Q: The target is a CopG family transcriptional regulator, with this sequence: MNRKIGIVGIIVAERNKNAPLVNQILSEHAEIILARMGIPQKETDTGFISLFVEGNTDRIGSLTGKLGMIKGVTVKSLLISEKEKK

The starting minibinder is: QSDAEIFINLLKKQLKILKYLRKNYGIEAGGEEEEVIEIEDEEEEEEVEELLKSFKEKGVSLEEFLKLLKEMIKKAEEEAQ

A: All structures and binding outcomes here are computational estimates, and none has been measured.

Q: Does the L10Q+L68I variant show enhanced predicted affinity over the starting design, our first baseline?

A: No, diminished. Binder Leu10, in helix 1, nestles among target Met37, Ile39 and Phe48, while Leu68, in helix 3, meets target Ile5, Ile7, Leu78 and Ile80. The variant has no reliable pose, but polar glutamine plausibly suits such greasy surroundings poorly.

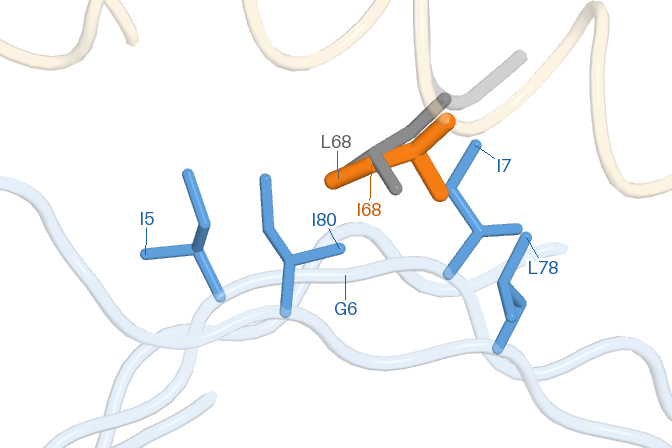
L68I near target Ile5, Ile7, Leu78 and Ile80, with the old side chain gray, the new one orange and target residues blue. These views use one predicted model apiece and draw its polar contacts as dashes; some don't hold up in repeat predictions, and the text doesn't count them.

Q: What would you expect L18V+F65R to do to binding strength?

A: Probably weaken it greatly. Binder Leu18 and Phe65 both touch target Phe52, and Phe65 also covers target Ile5, Gly6 and Leu34. The new placement is uncertain; arginine may be burying a charge in that nonpolar patch.

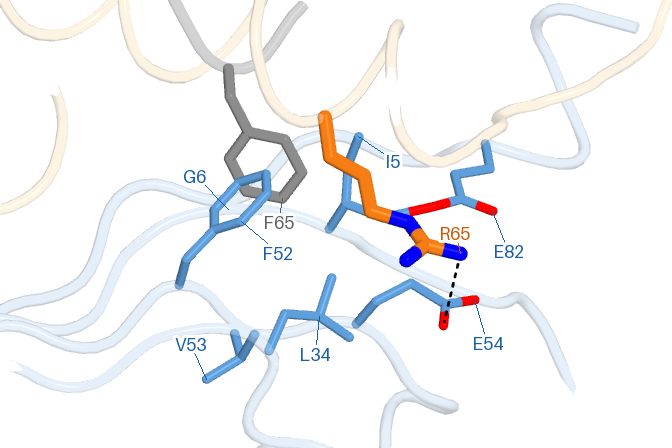
F65R near target Ile5, Leu34 and Phe52.

Q: Weaker or stronger: the binder with F65I+K75V?

A: Much weaker, by prediction, with no dependable pose. Binder Lys75 only grazes target Leu78, so suspicion falls on position 65. Isoleucine stays hydrophobic, but its shorter, branched shape may fit poorly.

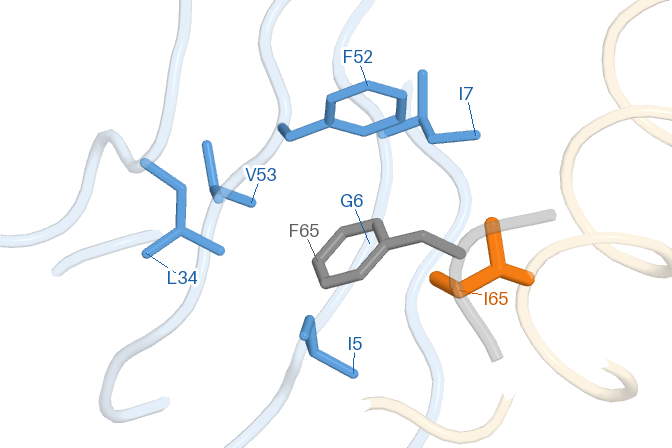
F65I near target Ile5, Leu34 and Phe52.

Q: Does F7L+K13Q leave the target bound more firmly than the baseline does?

A: No, far less firmly in the model. Binder Phe7 lies over target Gly9, Ile11, Phe48 and Lys76, and binder Lys13 leans on target Met37. Both replacements are shorter, but without a trustworthy pose the cause stays open.

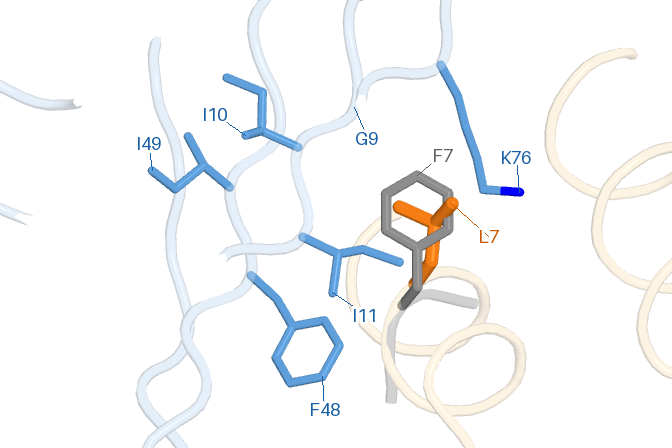
F7L overlaid on the baseline pose, near target Gly9, Ile11, Phe48 and Lys76.

Q: Does L18T+S54Y enhance predicted affinity?

A: No, it is sharply diminished, and the docking is uncertain. Binder Ser54, in helix 2, hydrogen-bonds to the backbone of target Leu34, where tyrosine may be too bulky. Threonine at binder position 18 also offers target Phe52 less nonpolar surface.

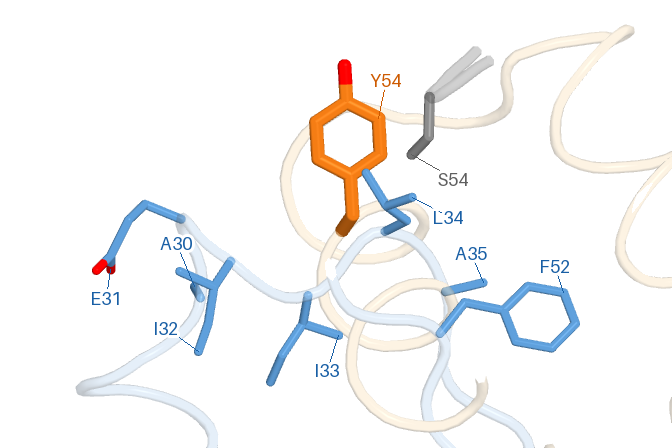
S54Y overlaid on the baseline pose, near target Leu34 and Ala35.

Q: What, if anything, should F65P+L69S do to binding?

A: Probably weaken it severely; no convincing pose emerges. Proline can disrupt the binder's third helix, and serine replaces a leucine resting on target Ile7 and Phe52. Either could undermine this hydrophobic patch.

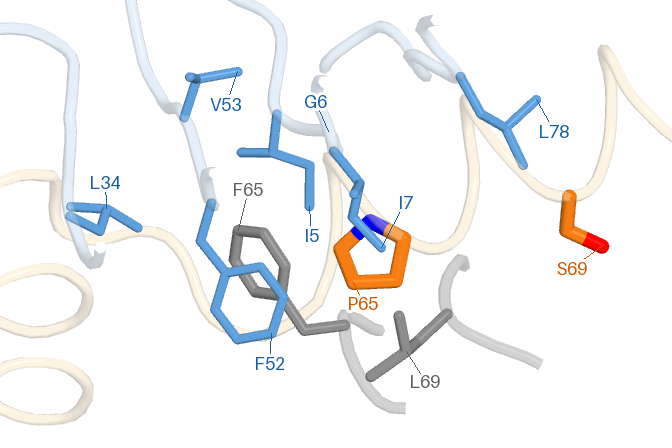
F65P+L69S overlaid on the baseline pose, near target Ile5, Ile7 and Phe52.

Q: Weaker or stronger with E50W+L68W?

A: Far weaker, as modelled, and the pose is unresolved. Binder Glu50 only brushes target Arg36, whereas binder Leu68 is closely surrounded by target side chains. Tryptophan there may simply not fit.

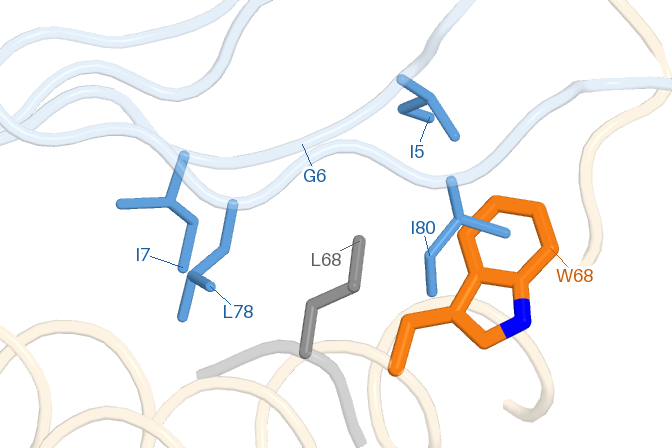
L68W near target Ile5, Ile7, Leu78 and Ile80.

Q: Is the target held more firmly with L10F+E79Q?

A: No, less firmly by prediction, with no reliable placement. A rigid ring may crowd binder Leu10's site between target Met37 and Phe48. Neutralizing binder Glu79 also forfeits its salt bridge to target Lys76.

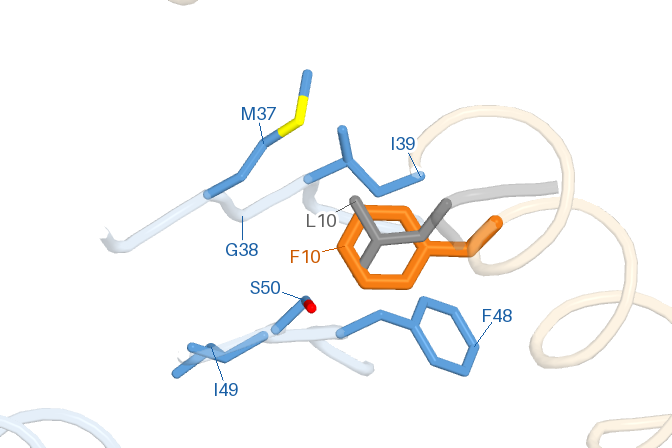
L10F near target Met37, Ile39 and Phe48.

Q: Does E64D+F65M show enhanced predicted affinity?

A: Yes, enhanced, and it becomes the baseline. Binder Met65 keeps target Ile5, Gly6 and Phe52 but releases Leu34, which binder Phe55 now touches. Binder residues 58 and 59 gain backbone hydrogen bonds to target Arg3. Binder position 64 shifts from target Ile5 to Ile80, near the like charge of target Glu82. Flexible methionine may let the interface settle, though neither edit is tested alone.

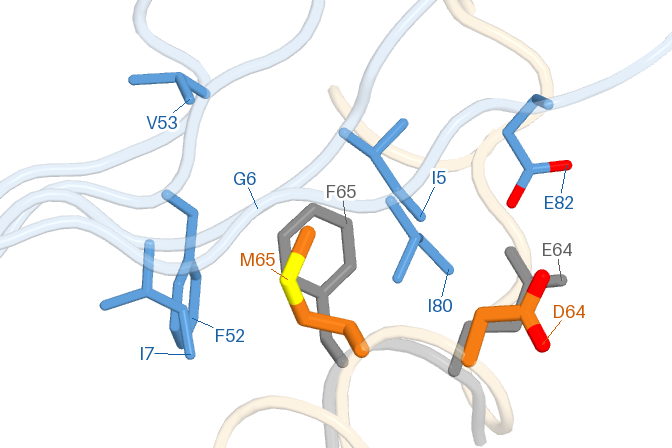
E64D+F65M near target Ile5, Phe52, Ile80 and Glu82.

Q: What would you expect from K58R+L68A?

A: Probably stronger binding, so both edits carry forward. Binder Arg58 keeps lysine's salt bridge to target Glu54 and adds a hydrogen bond to that residue's backbone, plausibly through its extra donors. Binder Ala68 loses target Ile5 and Leu78, keeping only Ile80, so the contacts show no obvious benefit there.

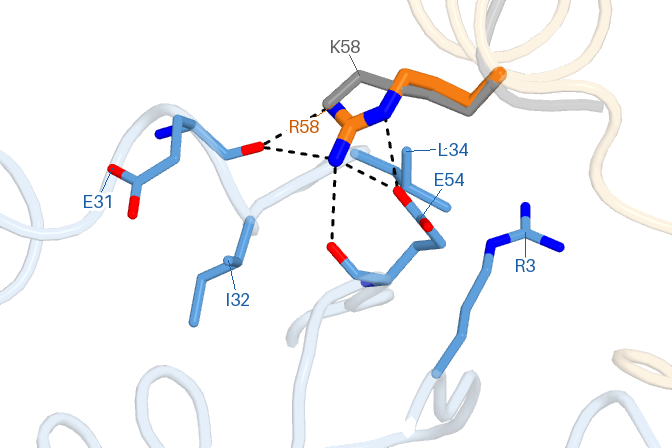
K58R near target Arg3, Glu31, Leu34 and Glu54.

Q: Weaker or stronger with E47M+A68V?

A: Stronger, by prediction, making this the baseline. Binder Glu47 only skims target Met37, whereas methionine reaches target Ala35, Arg36, Met37 and Phe52. Binder Val68 adds target Gly6 and Leu78 to Ile80. Fuller nonpolar packing at either site could explain the gain.

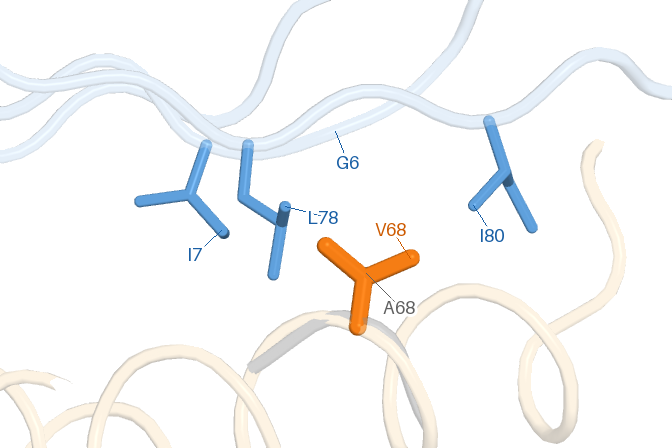
A68V near target Gly6, Leu78 and Ile80.

Q: Does S54V+K75E bind the target more firmly?

A: No, less firmly in the model. Binder Val54 still touches target Leu34 but lacks the hydroxyl that bonds to its backbone, the likeliest cost. Binder position 75 remains marginal, just grazing target Leu78.

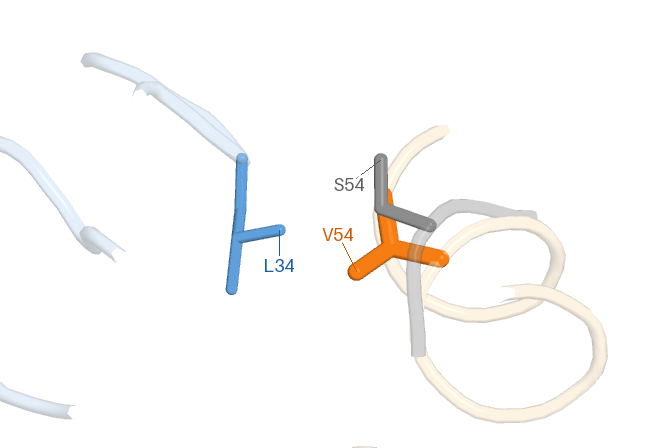
S54V beside target Leu34.

Q: Does F7L+L51I enhance predicted affinity?

A: No, it is comparable, and the baseline stays. Binder Leu7 trades target Gly9 and Lys76 for Ile11; binder Ile51 keeps target Phe52 but loses Ala35. New contacts elsewhere may compensate. F7L is tolerable here, so the earlier drop may reflect K13Q or the different baseline.

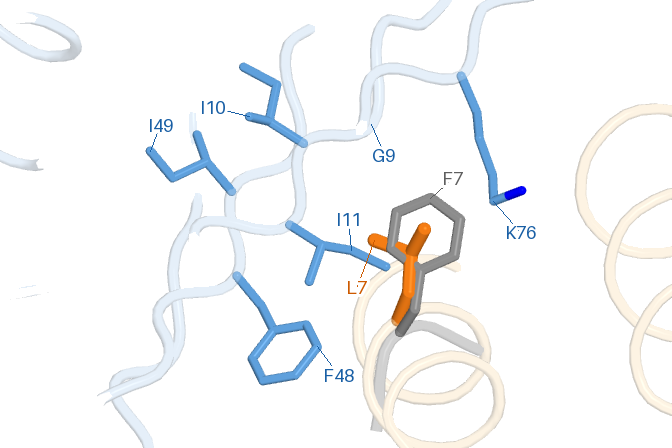
F7L near target Gly9, Ile11 and Lys76.

Q: What should I6E+E71F do to binding strength?

A: Probably weaken it greatly, and the pose is uncertain. Binder Ile6 rests on target Gln41 and Phe48, and a carboxylate is a poor partner for that aromatic ring. Phenylalanine at binder position 71, beside target Leu78, may also contribute.

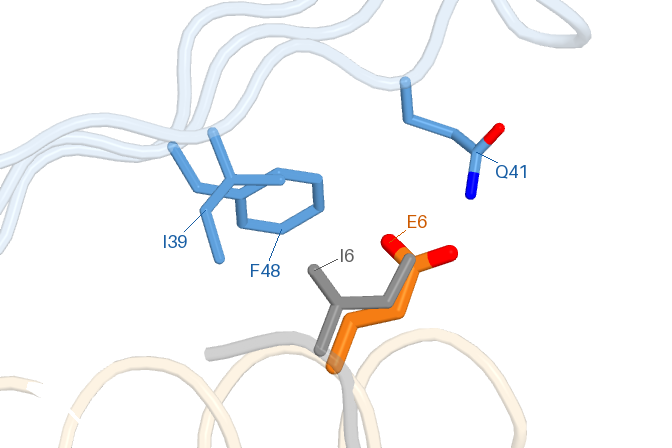
I6E overlaid on the baseline pose, near target Gln41 and Phe48.

Q: Weaker or stronger with F7Y+D64L?

A: Weaker, as computed. Binder Tyr7 keeps target Gly9 and Lys76 and adds Phe48. Binder Leu64 removes the like-charge pairing with target Glu82 and swaps target Ile80 for Ile5, which binder Met65 loses. These mixed changes don't clearly explain the decline.

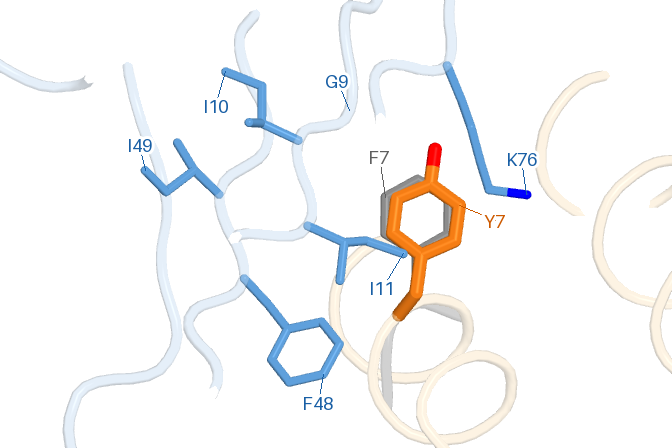
F7Y near target Gly9, Phe48 and Lys76.

Q: Does V60L+M72I leave the target more firmly bound?

A: No, far less firmly by prediction, with no credible pose. Binder Met72 stretches across target Ile7, Lys76, Ser77 and Leu78, a reach isoleucine may lack. Enlarging binder Val60, in a loop against target Ile5 and Glu54, could also cause crowding.

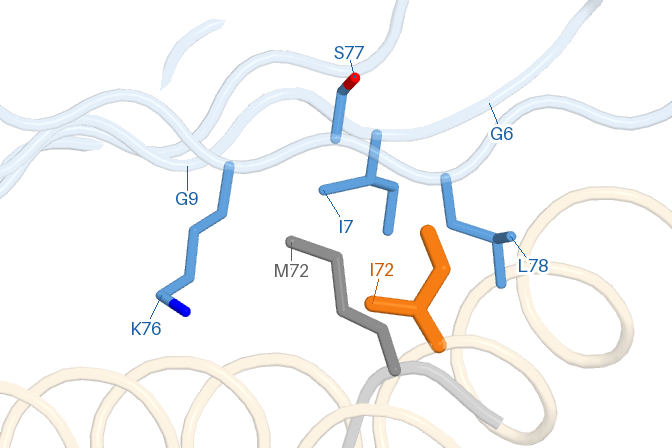
M72I near target Ile7, Lys76, Ser77 and Leu78.

Q: Does D3N+L11V show enhanced predicted affinity?

A: No, diminished. Binder Asn3 touches target Phe48 as aspartate does, and binder Val11 meets target Ile7, which leucine only brushes. Binder Glu50 loses target Ala35, but the contacts offer little explanation.

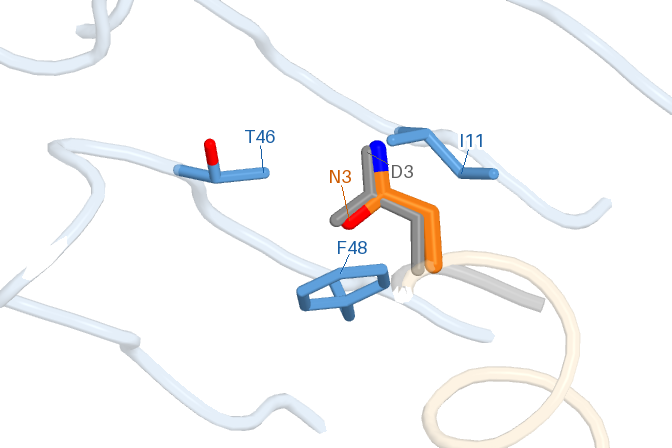
D3N near target Ile11, Thr46 and Phe48.

Q: What would you expect L18Y+M72W to do?

A: Probably weaken binding severely; the placement is unreliable. Large rings replace binder Leu18 against target Phe52 and binder Met72 against target Ile7 and Leu78. With the earlier rounds, this suggests both sites are particular about shape, though partner edits cloud each test.

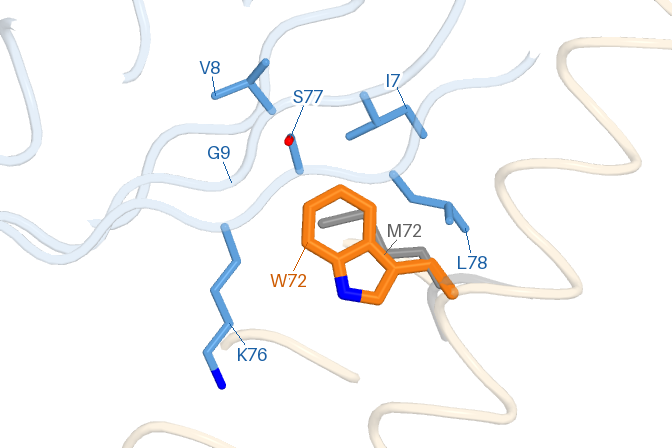
M72W near target Ile7, Lys76 and Leu78.

Q: Weaker or stronger with I6E+L51F?

A: Much weaker, by prediction, without a dependable pose. A second steep drop with I6E strengthens the suspicion about charge beside target Phe48. Phenylalanine may also overfill binder Leu51's place against target Ala35 and Phe52.

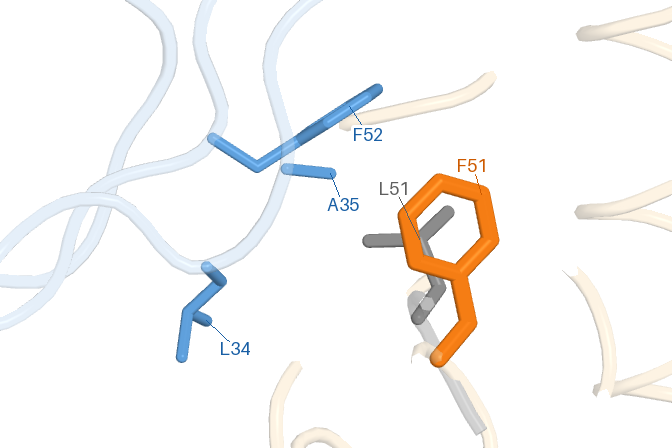
L51F near target Leu34, Ala35 and Phe52.

Q: Which design comes out best overall?

A: The one carrying E47M+K58R+E64D+F65M+L68V, which has a confidently modelled interface and is predicted to bind far better than the start: QSDAEIFINLLKKQLKILKYLRKNYGIEAGGEEEEVIEIEDEEEEEMVEELLKSFKERGVSLEDMLKVLKEMIKKAEEEAQ

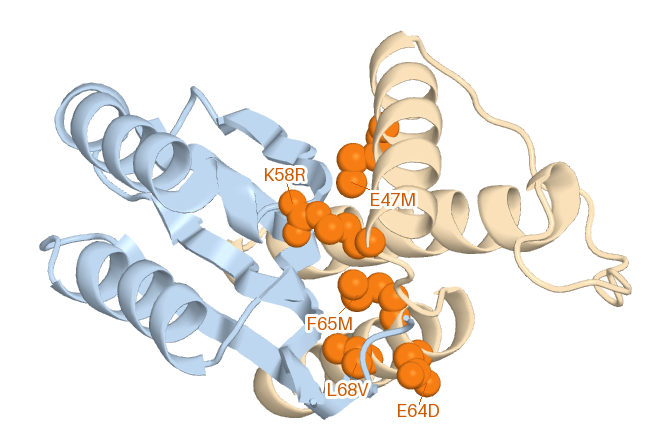
The final complex, with the target pale blue, the binder pale orange and side chains that differ from the start as orange spheres.

Q: What does this target want from a binder?

A: The predictions favor close nonpolar packing across its strands, although paired edits make each position's preference an inference. Binder Ile6, Phe7 and Leu10 cover the region around target Phe48, with leucine also tolerated at 7. Binder Leu18, Met47 and Leu51 gather around target Phe52. In helix 3, flexible Met65 and Met72, compact Val68 and Leu69 cover the patch formed by target Ile5, Ile7, Leu78 and Ile80.

Polar partners complete the modelled interface: binder Gln14 with target Ser50, binder Ser54 with the backbone of target Leu34, binder Arg58 with target Glu54, and binder Glu79 with target Lys76.

The predictions argue against charge at binder positions 6 and 65, proline in helix 3, replacing Leu10 or Leu18, losing Ser54's hydroxyl, and large rings at 51, 54, 68 or 72. Hydrophobicity alone seems insufficient, since variants with isoleucine at 65, 68 or 72 are all predicted to bind more weakly.